Side-chain replacements in a minibinder against a bacterial thioredoxin family protein

The target is a bacterial protein of the thioredoxin family, and the sequence used may be a single domain of it. The site addressed is a short helix and the loops on either side. The binder is a helical minibinder of 88 residues. All structures and effects on binding described here are computed, and none is measured.

Target sequence: MEKYFQIHVFGKAGCEKCALLNKRLDQILTEEEWAAFEKVYHDVETVEGLVAFSRTECMNPSSIPGFIINRKNLISGEFHPLPRLLPVAAAAAEEKSLLYSWHGVQTDYSEAGRGIIPPALIRKILEKALQSKPE

Starting binder sequence: KKMSKEEKLLKIWKAWLRVMHSDDKDKKKILKELVSIVKDLKDLMEDDDDEDDELNEVIRTQYNFLKYQILEYADDDDEDVIDILKNQ

Computed backbone of the complex, before any changes:
């Protein structure tokens, strides 16, 4: 299957929530529904990971782990972040996301978020990416 | 031994991550550490021996983002922190 989307995950070594997010993504991506997605992991405690993280311009370092969704530009062949999608109805990810420009999620450590990115939220984010604008 | 600009940036960044993920909830201490990190980023941003335009943009982005984060984290009782940032 050709990959049209990339899930750019930002985490670090020794982070249990980062390991949990990675495991959940790996399990979800075994499902045929998500065959167009691939995961790209960035360790933010490396220069390469820090550069990738900084290019998001809107991820909060206090809210690791998190991820954004990139979509392939069919003319250039390059992957670019999907713009933050306007909510049709308020979703927990969109209400609690510290992302400013891009479609994705970061961990919400407040009482409301409880430091959790549950599988249902991940699937919702992937479903919204699949609905990205035609053209 | 001289550290490269990349090594200096990564050291500052790791200090930032450590502060933000610390179990210590002393807000005044956290703000002081973040202001120190902002100053370190500013000094690194002003270092003229850099050839990497991408690295320079990363430093500028992180500097501006951290200033924004400090201003959001500060409250009415933290006017001294806000005054320090205005003198940057």
């Amino acid at each position: 299957m050709e990959k049209y989307f990339q899930i750019h995950v930002f985490g670090k070594a020794g982070c249990e929530k980062c390991a949990l997010l990675n495991k959940r993504l790996d399990q979800i991506l075994t499902e045929e529904e998500w065959a167009a997605f691939e995961k790209v992991y960035h360790d933010v405690e490396t220069v390469e990971g820090l550069v990738a993280f900084s290019r998001t311009e809107c991820m909060n370092p206090s809210s690791i782990p998190g991820f954004i969704i990139n979509r392939k530009n069919l003319i250039s062949g390059e992957f670019h972040p999907l713009p933050r999608l306007l909510p049709v109805a308020a979703a927990a990810a969109e209400e609690k996301s510290l992302l400013y420009s891009w479609h994705g999620v970061q961990t919400d450590y407040s009482e409301a978020g409880r430091g959790i990115i549950p599988p249902a939220l991940i699937r919702k984010i992937l479903e919204k990416a699949l609905q990205s604008k035609p053209e | 031994k001289k550290m490269s600009k990349e090594e200096k940036l990564l050291k500052i960044w790791k200090a930032w991550l450590r502060v933000m993920h610390s179990d210590d909830k002393d807000k005044k201490k956290i703000l002081k550490e973040l202001v120190s990190i902002v100053k370190d980023l500013k000094d690194l941003m002003e270092d003229d021996d850099d050839e990497d335009d991408e690295l320079n943009e990363v430093i500028r982005t992180q500097y501006n983002f951290l200033k924004y984060q400090i201003l959001e984290y500060a409250d009415d009782d933290d006017e001294d922190v806000i005054d320090i940032l205005k003198n940057q």

The target helix presents V47, L50, V51, F53, S54 and R55. The loop before it carries V44, E45 and T46, and the loop after it carries N60, P61 and S62. The starting binder meets this surface with its helices 1 and 3. Each candidate is made from, and compared with, the best design so far, called the template.

1. The first candidate replaces K to R at position 14, V to S at position 58 and E to Y at position 72. Binder K14 lies against target E45 and binder V58 against target V51 and S54, while E72 makes no lasting contact. The candidate is predicted to bind worse and is set aside. It has no reliably modelled pose. Serine may cover target V51 less well than valine, but the replacements cannot be judged separately.

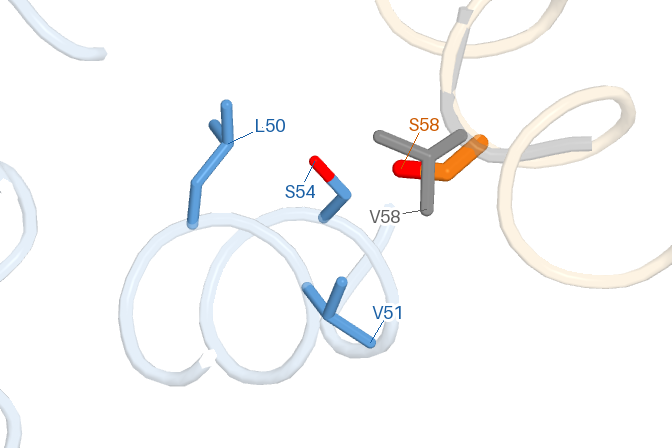
V to S at binder position 58 is laid onto the template's pose near target L50, V51 and S54, with the old side chain gray, the new one orange and target residues blue. Dashes in these pictures mark polar contacts in a single prediction; the text follows the consensus of the predictions, so the two can differ.

2. The replacements are W to Y at position 13, Q to S at position 62 and F to W at position 65. Binder W13, in helix 1, hydrogen-bonds to the backbone of target V44 and packs against target V44, L50, F53 and P61. In binder helix 3, Q62 hydrogen-bonds to target S54, and F65 rests on target M59, N60 and P61. Predicted affinity is lower, so the template stays. The new contacts are uncertain. Tyrosine may be unable to reproduce both the packing and the hydrogen bond of tryptophan, though the other replacements could also contribute.

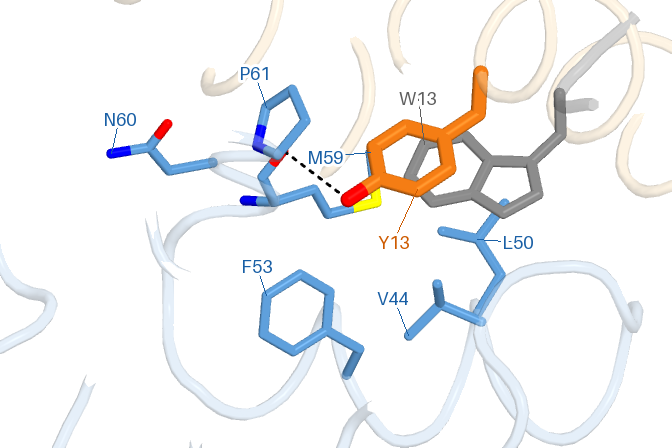
W to Y at binder position 13 is shown with target V44, L50, F53, M59, N60 and P61.

3. The sole replacement is M to L at position 20, in helix 1, where the methionine touches target S62. This candidate is predicted to bind better and becomes the template. Binder L20 keeps that contact and also reaches target P61. The branched, less flexible leucine probably fits more closely against the nonpolar proline ring.

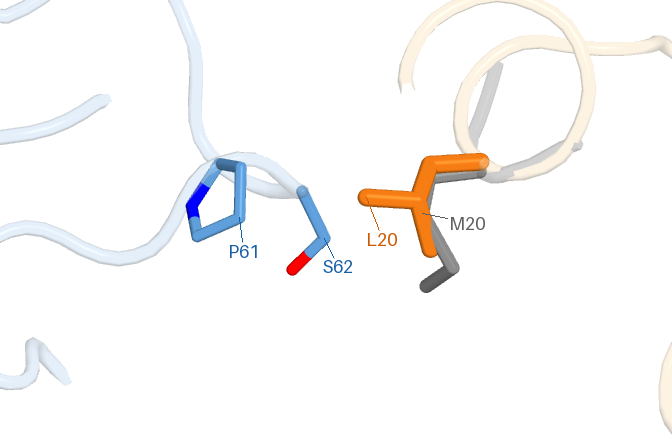
M to L at binder position 20 is shown with target P61 and S62.

4. This candidate alters helix 1 with E to K at position 6, L to A at position 9, L to M at position 10 and K to Q at position 14. Binder E6 touches target V47, binder L9 target L50, binder L10 target E45 and T46, and binder K14 target E45. Predicted affinity is much lower, and the replacements are discarded. No dependable pose emerges. Altering so much of one helix face may disturb its fit, but no single cause can be identified.

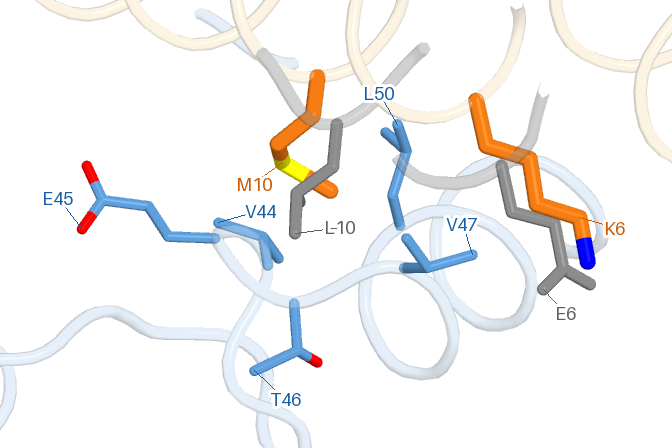
L to M at binder position 10 and E to K at position 6 are shown with target V44, E45, T46, V47 and L50.

5. The replacements are L to I at position 55 and F to N at position 65, both in helix 3, and L to V at position 85 in helix 4. Only binder F65 has steady target contacts, with N60 and P61. The candidate is predicted to bind better, and all its replacements enter the template. Binder I55 grazes target V47 and V51, whereas N65 and V85 form no stable contact. Elsewhere, binder E54 gains packing on target V51, and binder V58 on target L50. Helix 3 may sit more snugly on the target helix, although the gain belongs to the set as a whole.

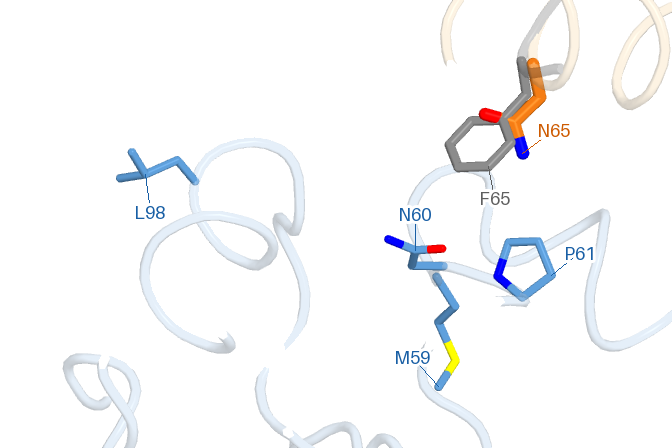
F to N at binder position 65 is shown with target M59, N60, P61 and L98.

6. This candidate combines W to F at position 13, H to F at position 21 and Q to L at position 69. Binder W13 occupies its hydrophobic patch, binder H21 hydrogen-bonds to the backbone of target P61 and touches target S62, and binder Q69 brushes target N60 and S62. It is predicted to bind far worse and is dropped. Binder F13 keeps the packing of tryptophan, F21 touches target K12, and L69 remains marginal. Neither phenylalanine side chain can donate a hydrogen bond, and the loss of those bonds to the target backbone may account for part of the decline.

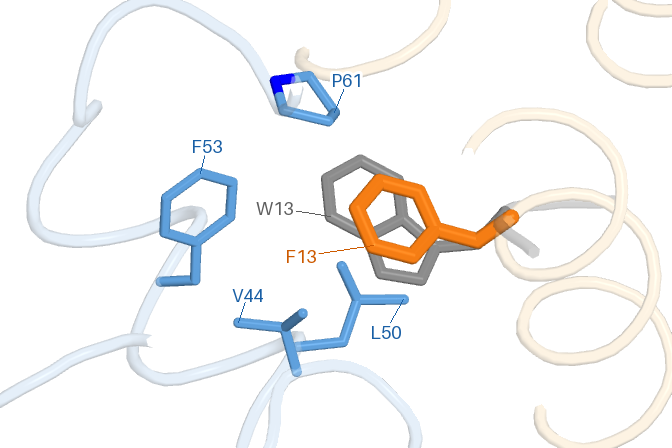
W to F at binder position 13 is shown with target V44, L50, F53 and P61.

7. The replacements are E to K at position 6, L to K at position 10, V to Y at position 58 and Y to R at position 68. Binder E6 and L10 cover target E45 to V47, binder V58 meets target L50, V51 and S54, and binder Y68 has no steady partner. Predicted affinity is far lower, leaving the template unchanged. The binder cannot be placed with confidence. Tyrosine may be too large for the space that valine fills, and lysine may be a poor substitute for the nonpolar leucine.

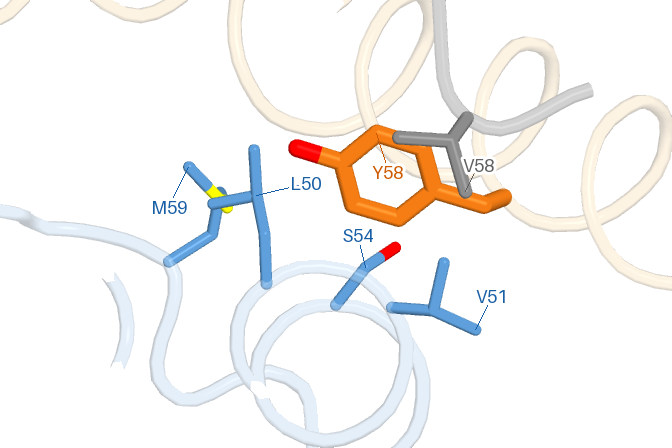
V to Y at binder position 58 is shown with target L50, V51, S54 and M59.

8. Here the replacements are E to K at position 6, L to M at position 20, E to G at position 54 and I to V at position 55. Binder E6 touches target V47, binder L20 target P61 and S62, and binder I55 lightly meets target V47 and V51. Binder E54 packs on target V51 and forms a salt bridge with target R55. The candidate is predicted to bind much worse and is not kept. Its pose is unresolved. It reverses the gain of candidate 3, and glycine both removes the salt bridge and tends to destabilize helices, so several causes are plausible.

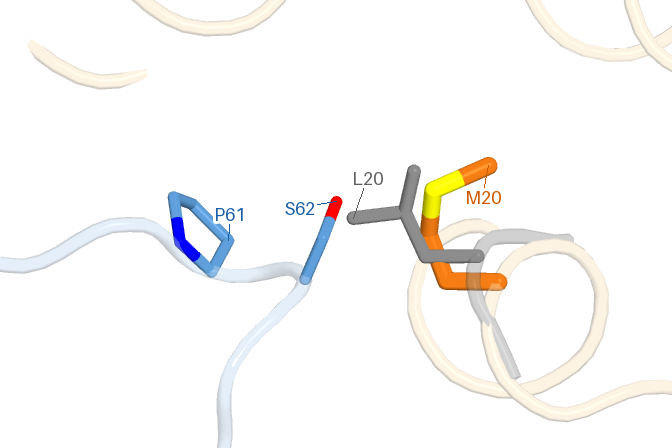
L to M at binder position 20 is shown with target P61 and S62.

9. The only replacement is D to E at position 50, a binder loop residue with no lasting target contact. Predicted affinity is essentially unchanged, and the template is retained. The glutamate also stays clear of the target, consistent with a neutral exchange of acidic side chains outside the interface.

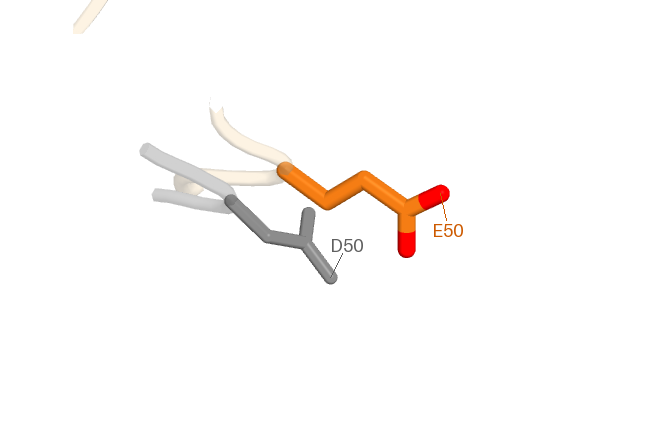
D to E at binder position 50 is shown, with no target residue near enough to draw.

10. This candidate carries W to F at position 13 alone, replacing the residue that hydrogen-bonds to target V44 and packs on target V44, L50, F53 and P61. It is predicted to bind worse and is rejected. Binder F13 touches the same residues without the hydrogen bond, and binder V58 loses its contact with target L50. Tryptophan therefore appears to offer more than aromatic character, probably through its ring NH and its larger surface.

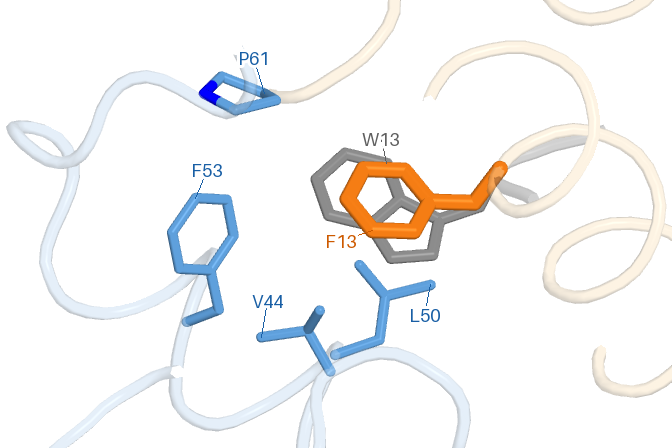
W to F at binder position 13, made alone, is shown with target V44, L50, F53 and P61.

11. The replacements are L to A at position 9 and H to F at position 21 in helix 1, with I to K at position 30 and M to K at position 45 in helix 2. Binder L9 packs on target L50, binder H21 engages the target P61 backbone and S62, and the helix 2 residues have no steady target contact. Predicted affinity is higher, and this candidate becomes the template. Binder F21 gives up the hydrogen bond but lies against target K12, S62, I64 and Y109. Binder A9 only skims target L50, and neither new lysine engages the target. Binder L10 now also reaches target V47, while binder Q62 trades its hydrogen bond to target S54 for packing on target L50. The wider nonpolar contact of F21 is a plausible contributor, though it is not isolated. The same replacement reaches only target K12 in candidate 6, so its fit seems to depend on the rest of the binder.

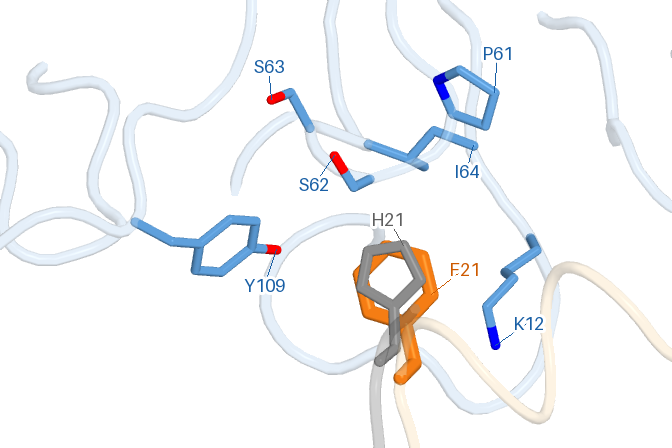
H to F at binder position 21 is shown with target K12, P61, S62, S63, I64 and Y109.

12. This candidate has E to A at position 6, D to S at position 49 and Q to L at position 69. Binder E6 touches target V47, binder D49 lies in a loop without steady contact, and binder Q69 brushes target N60, P61 and S62. It is predicted to bind worse, so the template stands. Binder A6 still touches target V47, S49 remains unengaged, and L69 grazes only target S62. These small differences do not clearly explain the result.

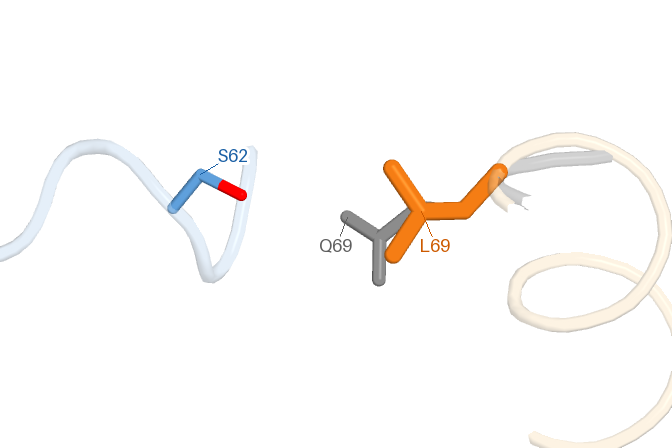
Q to L at binder position 69 is shown with target S62, the template being laid onto the candidate's pose.

13. The single replacement is W to M at position 16, where the helix 1 tryptophan rests on target P61. Predicted affinity is lower, and tryptophan is kept. Binder M16 still touches the proline, and binder Q62 regains its hydrogen bond to target S54. A broad aromatic face probably stacks on proline more effectively than a flexible chain does.

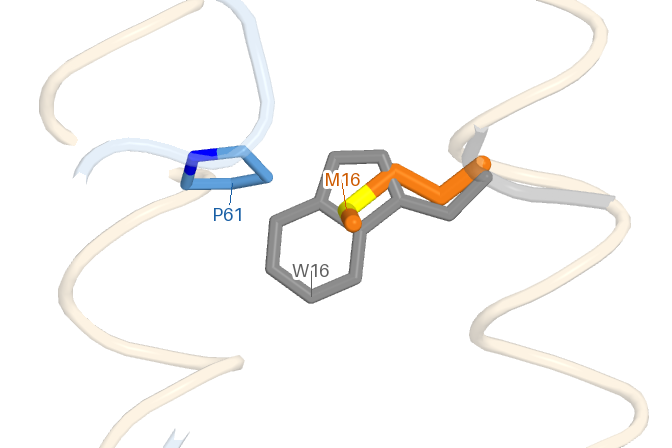
W to M at binder position 16 is shown with target P61.

14. The replacement is Y to G at position 68, a helix 3 site with no stable target contact. The candidate is predicted to bind about as well as the template, which is retained. Glycine makes no contact either, suggesting that this side chain contributes little to the interface.

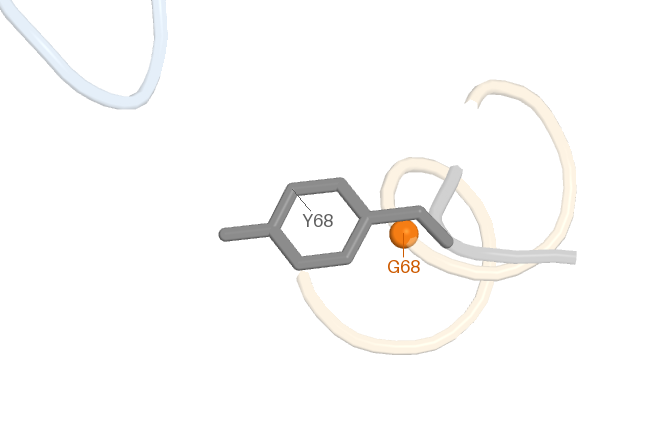
Y to G at binder position 68 is shown, with no target residue within drawing range.

15. The replacements are K to Y at position 14, V to Y at position 58 and T to E at position 61. Binder K14 lies on target E45, binder V58 on target L50, V51 and S54, and binder T61 lightly meets target S54. Predicted affinity is much lower, and nothing is carried forward. No trustworthy pose is obtained. Tyrosine may crowd position 58, as suggested for candidate 7, and both other replacements make the binder more negative near an acidic stretch of the target.

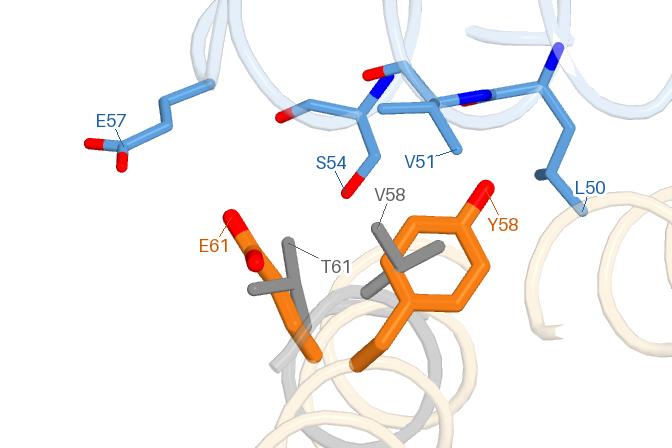
V to Y at binder position 58 and T to E at position 61 are laid onto the template's pose near target L50, V51, S54 and E57.

16. This candidate introduces A to W at position 9, L to H at position 10 and E to W at position 54. Binder A9 skims target L50, binder L10 covers target E45, T46 and V47, and binder E54 packs on target V51 and R55 and forms the salt bridge with the latter. It is predicted to bind far worse and is discarded. Its placement is uncertain. The bulky rings may obstruct close approach, and tryptophan cannot supply the charge that pairs with target R55.

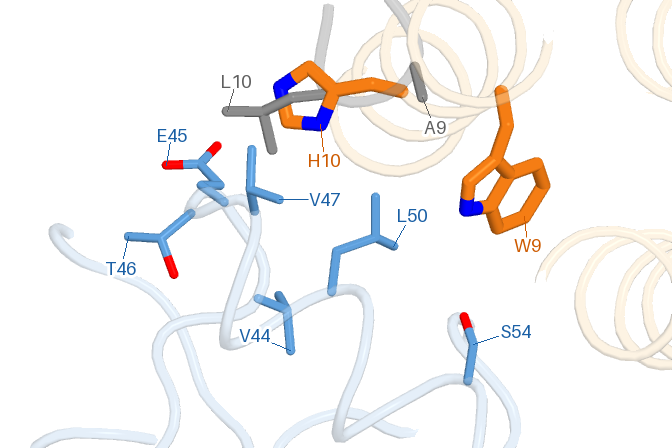
L to H at binder position 10 and A to W at position 9 are shown with target V44, E45, T46, V47, L50 and S54.

17. The replacements are E to R at position 6, E to K at position 54 and Q to L at position 69. Binder E6 touches target V47, binder E54 meets target V51 and pairs with R55, and binder Q69 brushes target N60 to S62. Predicted affinity is far lower, and the template remains. No reliable pose is found. Lysine at position 54 would put a positive charge beside target R55, a likely though unisolated cause.

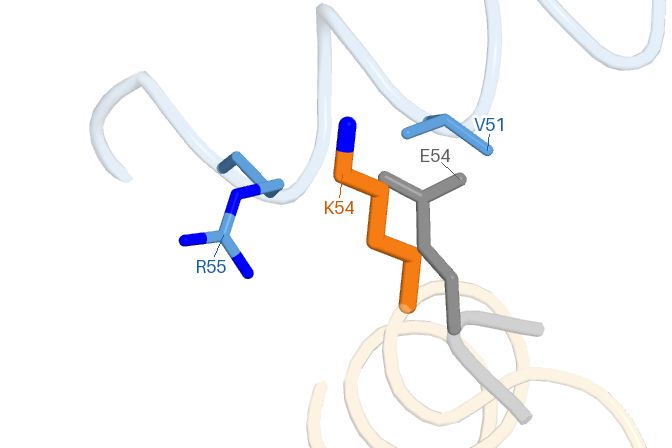
E to K at binder position 54 is shown with target V51 and R55.

The best design overall is candidate 11, which also carries the replacements of candidates 3 and 5. It is predicted to bind far better than the starting design, and its interface is modelled with confidence.

Final binder sequence: KKMSKEEKALKIWKAWLRVLFSDDKDKKKKLKELVSIVKDLKDLKEDDDDEDDEINEVIRTQYNNLKYQILEYADDDDEDVIDIVKNQ

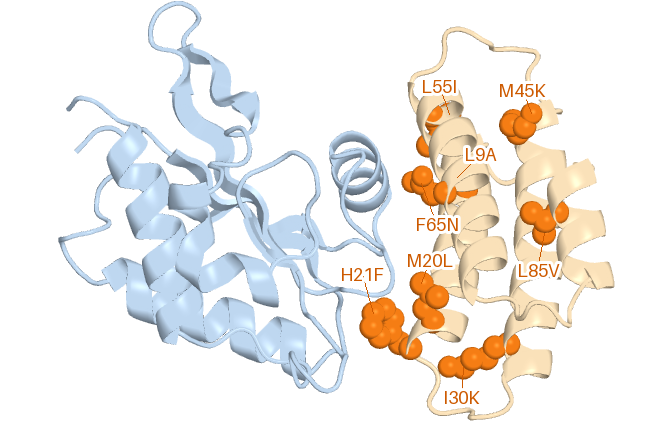
The final complex is shown with the target pale blue, the binder pale orange and the side chains that differ from the start as orange spheres.

Against this target, the predictions favor a binder whose helix 1 places tryptophan at position 13, to pack on target V44, L50, F53 and P61 and hydrogen-bond to the V44 backbone. They also favor tryptophan at position 16 and leucine at position 20, both against target P61. Single replacements support each of these choices.

The remaining preferences rest on combined replacements and are less certain. Phenylalanine at binder position 21 extends the interface to target K12, I64 and Y109, while binder E6, L10 and K14 cover target E45 to V47. On helix 3, the predictions favor glutamate at position 54 opposite target R55 and a compact valine at position 58 against target L50 and V51, with binder Q62 packing alongside. Large side chains appear unnecessary at binder positions 9, 65 and 68.

The predictions argue against exchanging either interface tryptophan for the smaller residues tried. More tentatively, they disfavor loss of the acid at binder position 54, tyrosine at position 58, a positive charge at position 6 and polar residues at position 10.